# Side-chain substitutions in a minibinder against HicB

The starting design was a helical minibinder of 66 residues, set against the pilus assembly protein HicB from Bacillota.

Target sequence, possibly one domain of the protein: MNDTYVFPSVFHTEADGISIFFPDLPGCFSCADTMEQAFSRAKEALQLHLYGMEEDGETIPASSPVGKISLRAGETIAMIEAWMPPFRERMDNRATNKTVTIPRWLDTLARREKVNYSQLLQRALKSYLGVGENPSSRVHI

Starting binder: MSKLFFKLVIGLAKGNANEFLKKVKEDPKLYKQFLEFFEFWKERNPGQRKELEKLKKKFIKKVEKL

Backbone model:
Amino acid sequence: MNDTYVFPSVFHTEADGISIFFPDLPGCFSCADTMEQAFSRAKEALQLHLYGMEEDGETIPASSPVGKISLRAGETIAMIEAWMPPFRERMDNRATNKTVTIPRWLDTLARREKVNYSQLLQRALKSYLGVGENPSSRVHI
Amino acid sequence: MSKLFFKLVIGLAKGNANEFLKKVKEDPKLYKQFLEFFEFWKERNPGQRKELEKLKKKFIKKVEKL
Repeated sequence: MNDTYVFPSVFHTEADGISIFFPDLPGCFSCADTMEQAFSRAKEALQLHLYGMEEDGETIPASSPVGKISLRAGETIAMIEAWMPPFRERMDNRATNKTVTIPRWLDTLARREKVNYSQLLQRALKSYLGVGENPSSRVHI
Repeated sequence: MSKLFFKLVIGLAKGNANEFLKKVKEDPKLYKQFLEFFEFWKERNPGQRKELEKLKKKFIKKVEKL
């Protein structure tokens, strides 16, 4: 697993905007309205695609030499760099949705008391796992 | 038009294309155009052929379910 990747992207420009693909990374696509947006969107797409490959344990391929990439009219090559450590940290800290099932009578009581399910669940998980700011509040349950 | 096709492809890959798919179902000309774009971009990007074929099958299946 590397911290830095550089891959060639192809910017395909038409009247409706810019379409972006990476010859070496099947499924890594983006699009943009302007060239500045295209560079930003391409970097975001690359980082997300590589992160997904890392999480799935996939081998990240070697980048193609620029000279081996065939271009058509309206296309340019943009070399895109991905610095992964800040991106991985951001992805690891994002919120995720969980679907849970609880007895109806409990749900009715919790709704009546206007319980914040997410905050309560997070506190319970932190207490159980022994992570968090104040473990002593768990002890008094 | 290629940008619009790429928006569809990105949405299909992320599972977030329902509003696009509803528009496509209501417009047979647009549906046909996207099928043609799948073939065009498969030829343009030989390394992407397997992924685009997978997404094309997903596109057809999801439109039929609507």

All structures and binding outcomes described here were computed, not measured.

The binder's first three residues hydrogen-bonded through their backbone to the target's Glu14, Asp16 and Ser19. Its Phe6, Val9, Ile10, Gln48 and Leu52 gathered around target Phe29, while its third helix laid Trp41 against target His12 and Phe21 and paired Arg44 with target Glu75.

Each trial altered the parent, meaning the best binder so far, and was compared with it.

## Trial 1: Ala13Gln

Ala13, in the first helix, had no steady contact with the target. The predicted verdict on glutamine was a large gain. Gln13 hydrogen-bonded to the backbone of target Gly27, suggesting that its amide reached a loop that a methyl group could not. The substitution was carried forward.

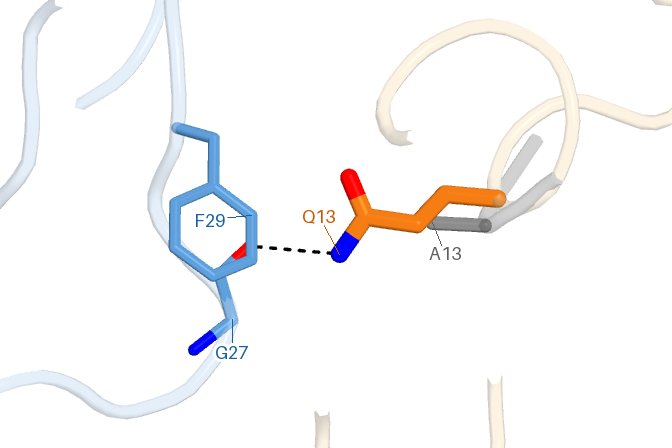
Ala13Gln beside target Gly27 and Phe29, with the old side chain gray, the new one orange and target residues blue. These views use one predicted model apiece and draw its polar contacts as dashes; the discussion ignores those that don't recur across predictions.

## Trial 2: Phe40Tyr + Glu51Val

Phe40, in the third helix, grazed target Arg72, and Glu51, in the fourth, rested on target Gly27. The pair was predicted to improve on the parent and was kept. Tyr40 hydrogen-bonded to Arg72, while Val51 covered target Pro26 as well as Gly27. Either the added hydroxyl or the nonpolar fit against proline could have helped.

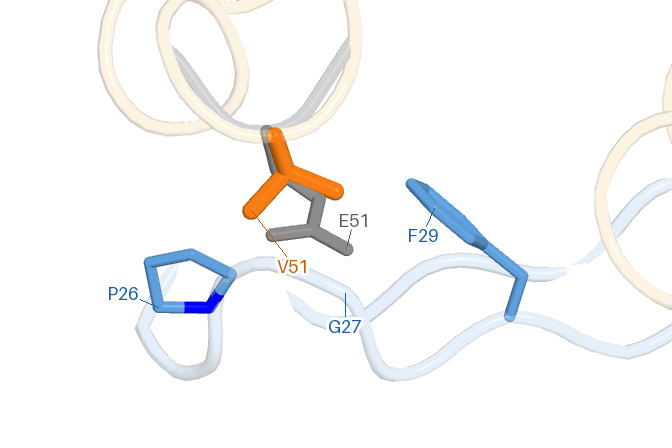
Glu51Val with target Pro26, Gly27 and Phe29.

## Trial 3: Lys3Arg + Tyr40Trp + Glu43Ser

Lys3 formed a salt bridge with target Asp33, Tyr40 bonded to target Arg72, and Glu43 brushed that same arginine. All told, the variant was predicted to bind more weakly. Arg3 kept the salt bridge but approached the target's Arg41, and Trp40 lacked the bond to Arg72. Repulsion between the neighboring arginines was one possible cause.

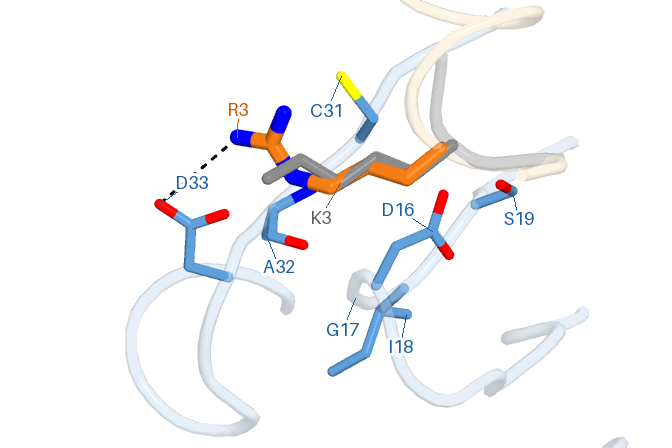
Lys3Arg with target Asp16, Ser19, Ala32 and Asp33.

## Trial 4: Arg44Met + Gln48Phe

Arg44 engaged target Glu75 and the Ser70 backbone; Gln48, in the fourth helix, bonded to the target backbone at Phe22 and Gly27. With both replaced, modelled binding came out far weaker. The new side chains still packed against the target, but those polar links vanished, as did contacts made by binder Lys7, Tyr40 and Trp41. Nonpolar bulk apparently could not replace the hydrogen bonds and salt bridge.

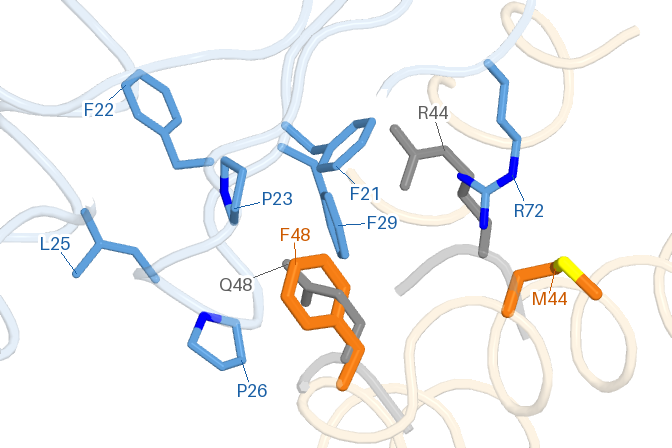
Gln48Phe + Arg44Met with target Phe21, Pro26, Phe29 and Arg72.

## Trial 5: Tyr40Ala

Alanine replaced the tyrosine that bonded to target Arg72. Predicted engagement with the target remained about steady, and the parent was retained. Ala40 made no lasting contact, so the bond seemed dispensable, which pointed to Val51 as the likelier source of the gain in trial 2.

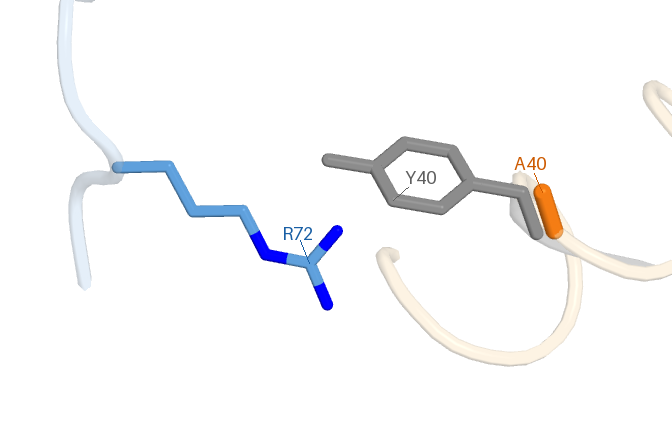
Tyr40Ala with target Arg72.

## Trial 6: Lys7Arg + Val51Ala

Lys7, in the first helix, lay against target Cys31, and Val51 against target Pro26 and Gly27. The computed verdict was a loss. Arg7 scarcely reached Cys31, and Ala51 held only Pro26. Thinner packing on the target loop may have mattered, although the two effects were not separated.

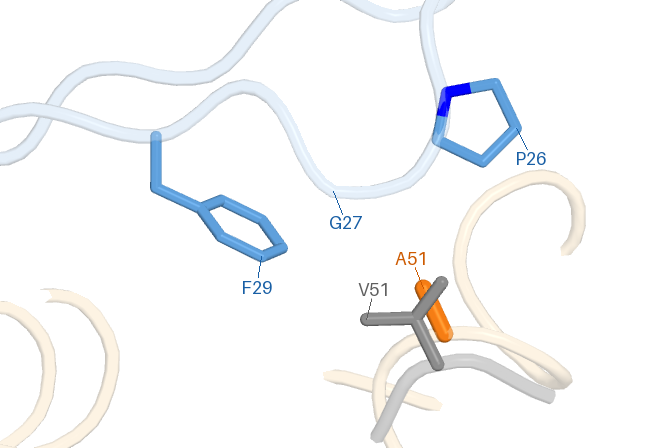
Val51Ala with target Pro26, Gly27 and Phe29.

## Trial 7: Ser2Arg + Tyr40Asp + Arg44Trp

Ser2 hydrogen-bonded to target Glu14 and Ser19, Tyr40 to target Arg72, and Arg44 to target Ser70. The prediction was a large regression from the parent. The binder could not be placed reliably, leaving its contacts unknown. Bulky replacements may have disrupted the polar links at positions 2 and 44.

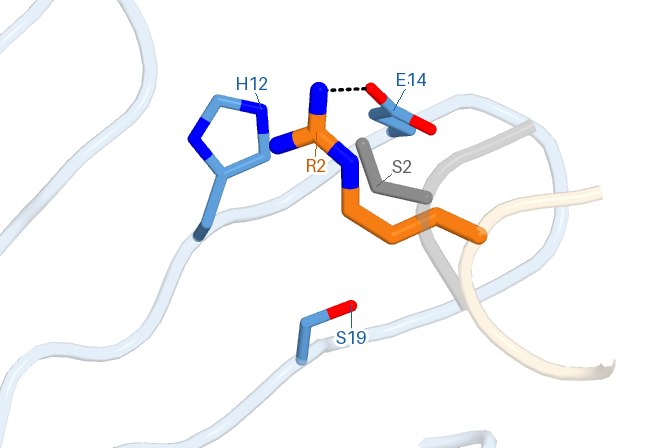
Ser2Arg with target His12, Glu14 and Ser19.

## Trial 8: Gln13Arg + Leu52Val

Gln13 bonded to target Gly27, and both it and Leu52, in the fourth helix, touched target Phe29. Overall, the variant was expected to bind far more weakly. No dependable arrangement emerged. Losing the amide, shortening the leucine, or both could have loosened the fit around Phe29.

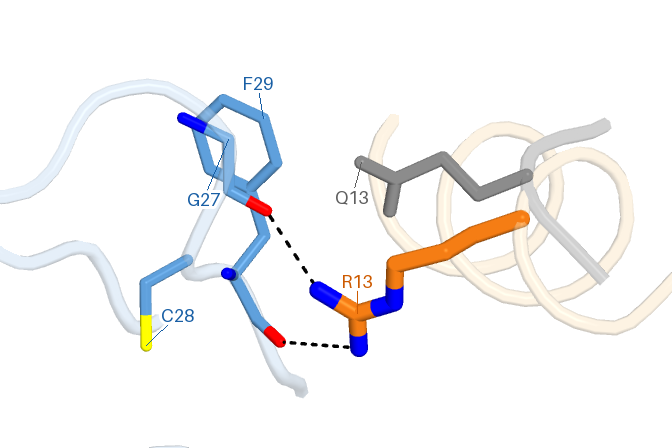
Gln13Arg with target Gly27, Cys28 and Phe29.

## Trial 9: Phe6Glu + Gln13Ala

Phe6, in the first helix, lay across target Ser19, Ile20, Phe21 and Phe29, while Gln13 held target Gly27. With these substitutions, predicted binding came out far weaker, and the binder's placement was uncertain. Alanine undid the gain of trial 1, and a carboxylate on a largely nonpolar strand surface probably added to the cost.

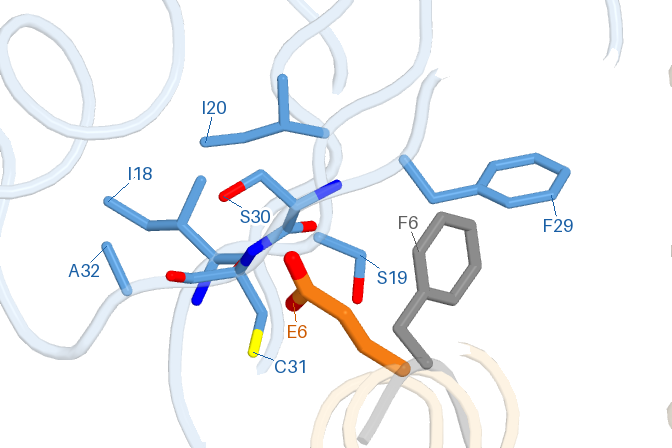
Phe6Glu laid onto the parent's pose, with target Ser19, Ile20, Phe29 and Cys31.

## Trial 10: Met1His

Met1, at the binder's tip, rested on target Asp16. With histidine, modelled engagement stayed about level, and the parent stood. His1 bonded to target Glu14 and Asp16 through its backbone, as methionine had in the starting design, so the side chain probably mattered little.

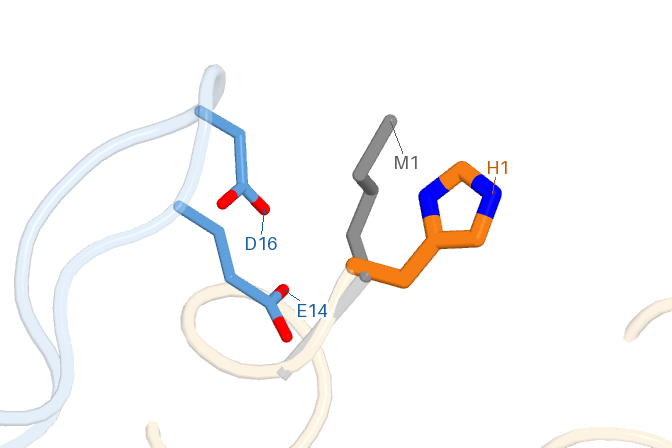
Met1His with target Glu14 and Asp16.

## Trial 11: Phe6Lys + Gln13Ala + Tyr40Phe

Phe6 covered the target's strands, while Gln13 and Tyr40 bonded to target Gly27 and Arg72, respectively. The predicted verdict was a large loss, with no trustworthy pose. Lysine plausibly suited the nonpolar patch no better than glutamate, but the removal of Gln13 again obscured its share.

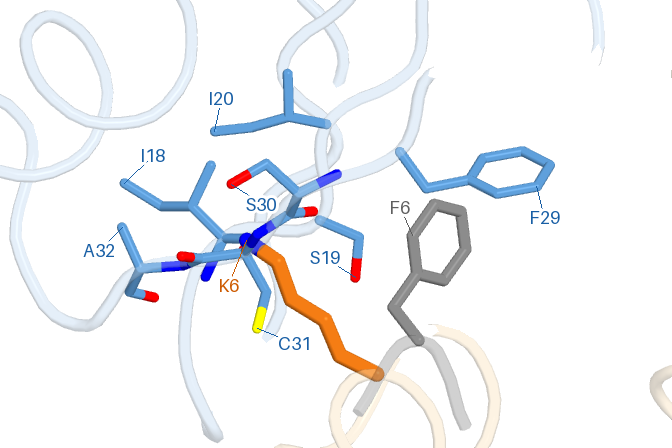
Phe6Lys laid onto the parent's pose, with target Ser19, Ile20, Phe29 and Cys31.

## Trial 12: Met1Arg + Phe6Pro

Met1 touched target Asp16, and Phe6 sat against target Phe21 and Phe29. The computed result was a steep regression, and the complex had no reliable geometry. Proline was the likelier cause, since it removed the aromatic ring and, lacking a backbone NH, could have distorted the first helix.

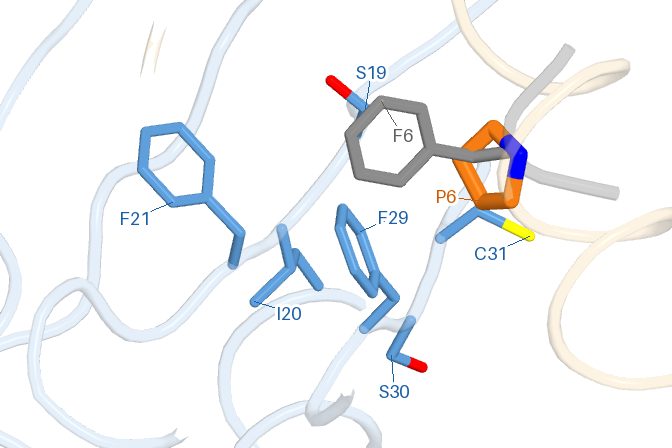
Phe6Pro with target Ser19, Ile20, Phe21 and Phe29.

## Trial 13: Lys3Glu

Lys3, early in the first helix, lay along target Asp16 and paired with target Asp33. The glutamate variant was predicted to bind more weakly. Glu3 kept its backbone hydrogen bonds but placed a negative charge near both aspartates, probably turning attraction into repulsion.

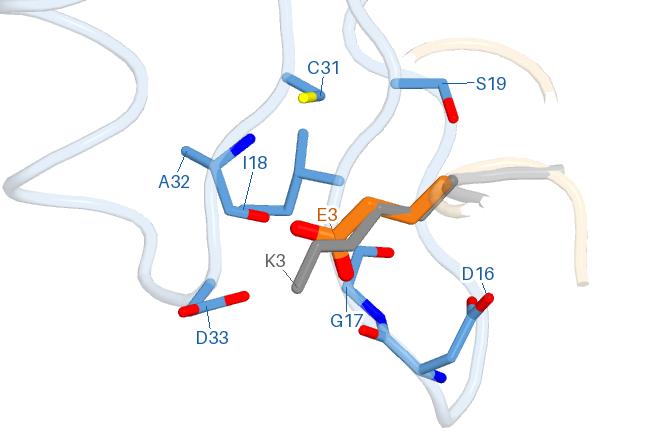
Lys3Glu with target Asp16, Ser19, Cys31 and Asp33.

## Trial 14: Phe6Met + Val9Ala + Tyr40Glu

Phe6 and Val9 both leaned on target Phe29, and Tyr40 bonded to target Arg72. With all three changed, modelled binding came out weaker. Met6 and Ala9 still met Phe29, but Met6 exchanged target Ile20 and Phe21 for Cys31, and Glu40 found no steady partner. Binder Trp41 and Arg44 also lost contacts. The slimmer side chains may have filled the nonpolar patch less well.

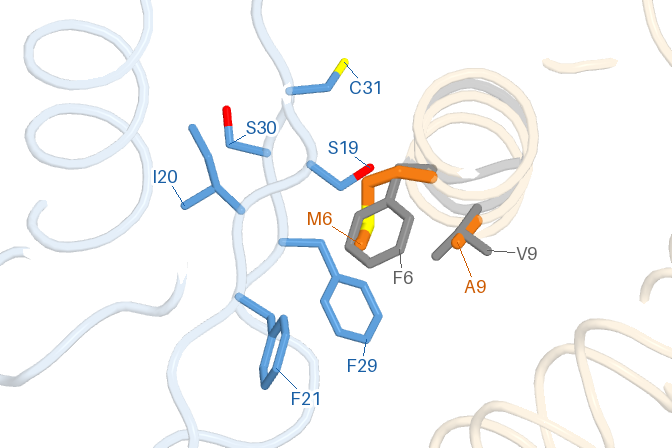
Phe6Met + Val9Ala with target Ile20, Phe21, Phe29 and Cys31.

## Trial 15: Phe6Glu + Tyr40Phe + Val51Glu

Phe6 lay on the target's strands, Tyr40 reached its Arg72, and Val51 covered its Pro26 and Gly27. Predicted engagement faded sharply, leaving no credible placement. Because Gln13 was intact this time, the result suggested that charge at one or both packing positions was costly in itself.

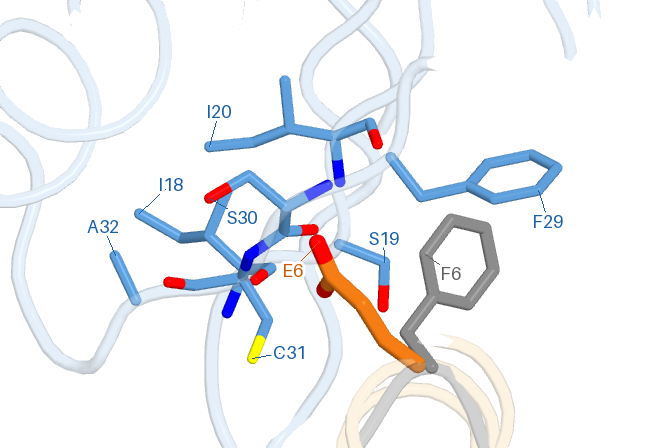
Phe6Glu laid onto the parent's pose, with target Ile18, Ile20, Phe29 and Cys31.

## Trial 16: Asn45Ala + Gln48Asn

Asn45, in a binder loop, touched target Phe21, and Gln48 bonded to the target backbone at Phe22 and Gly27. The pair registered a predicted improvement and was carried forward. Ala45 still met Phe21, while Asn48 kept only the Gly27 bond, and binder Lys3 lost its bond to the backbone of target Asp16. The contacts did not explain the gain, though a methyl group may have suited the aromatic ring better than an amide.

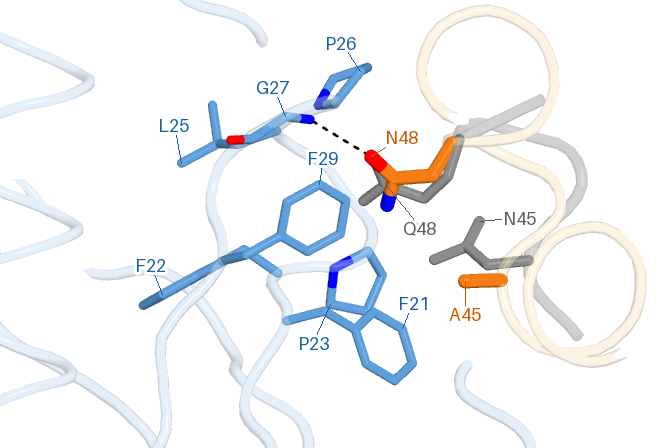
Gln48Asn + Asn45Ala with target Phe21, Phe22, Pro26, Gly27 and Phe29.

## Trial 17: Lys7Glu + Val9Ile + Asn48Gln

Lys7 rested on target Cys31, Val9 touched target Phe29, and Asn48 bonded to target Gly27. All told, the variant was predicted to bind more strongly, and it became the parent. Glu7 only skimmed Cys31, Ile9 stayed on Phe29, and the restored Gln48 bonded to the target backbone at Phe22, Leu25 and Gly27. Glutamine's reach or isoleucine's bulk may have helped, but no substitution was tested alone.

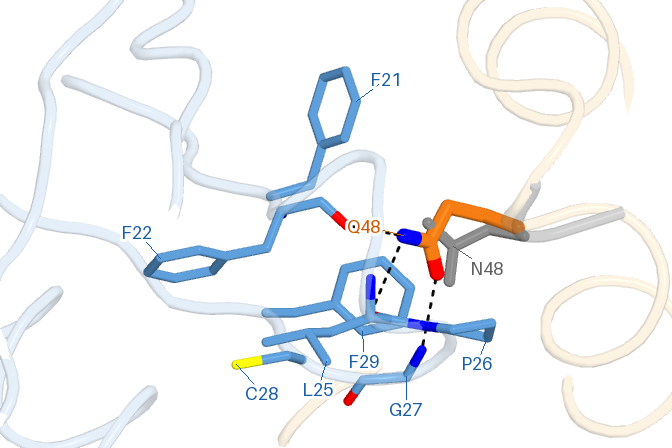
Asn48Gln with target Phe22, Leu25, Pro26, Gly27 and Phe29.

## Trial 18: Phe37Met + Glu64Lys

Neither Phe37, in the third helix, nor Glu64, in the fourth, had a steady target contact. With both replaced, computed binding came out about equal, and the parent was retained. The new residues made no such contact either, which probably explained the lack of effect.

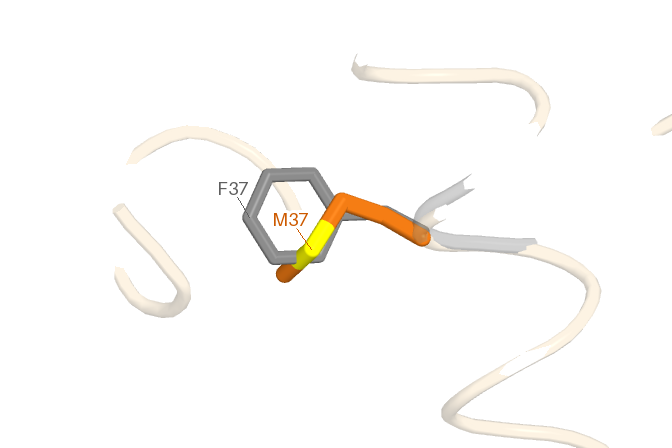
Phe37Met, with no target residue near enough to be drawn.

## The resulting design and the target's preferences

The best design came from trial 17 and was predicted to bind far better than the start, with a confidently modelled interface. It carried Lys7Glu + Val9Ile + Ala13Gln + Phe40Tyr + Asn45Ala + Glu51Val.

Final binder: MSKLFFELIIGLQKGNANEFLKKVKEDPKLYKQFLEFFEYWKERAPGQRKVLEKLKKKFIKKVEKL

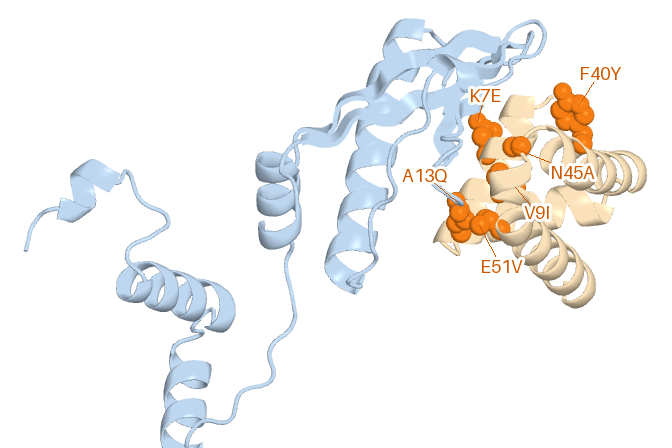
The final complex, with the target pale blue, the binder pale orange and side chains that differ from the start as orange spheres.

The predictions favored nonpolar cover over the target's Phe21, Pro26 and Phe29, supplied by binder Phe6, Ile9, Ile10, Trp41, Ala45 and Val51. Beside that patch, they favored amides at binder positions 13 and 48 that could reach the target backbone around Gly27. Gln13 gave the only gain traced to a lone substitution.

At the edges, the favored designs kept backbone hydrogen bonds from the binder's first residues, Lys3 against target Asp33, and Arg44 against target Glu75. Binder positions 1, 37, 40 and 64 tolerated at least some change.

The predictions disfavored a negative charge at binder position 3. They also went against every variant that replaced Phe6, most heavily those with a charge or proline there, and against variants that lost Gln13 or put nonpolar bulk at 44 or 48, although these changes always came with other substitutions.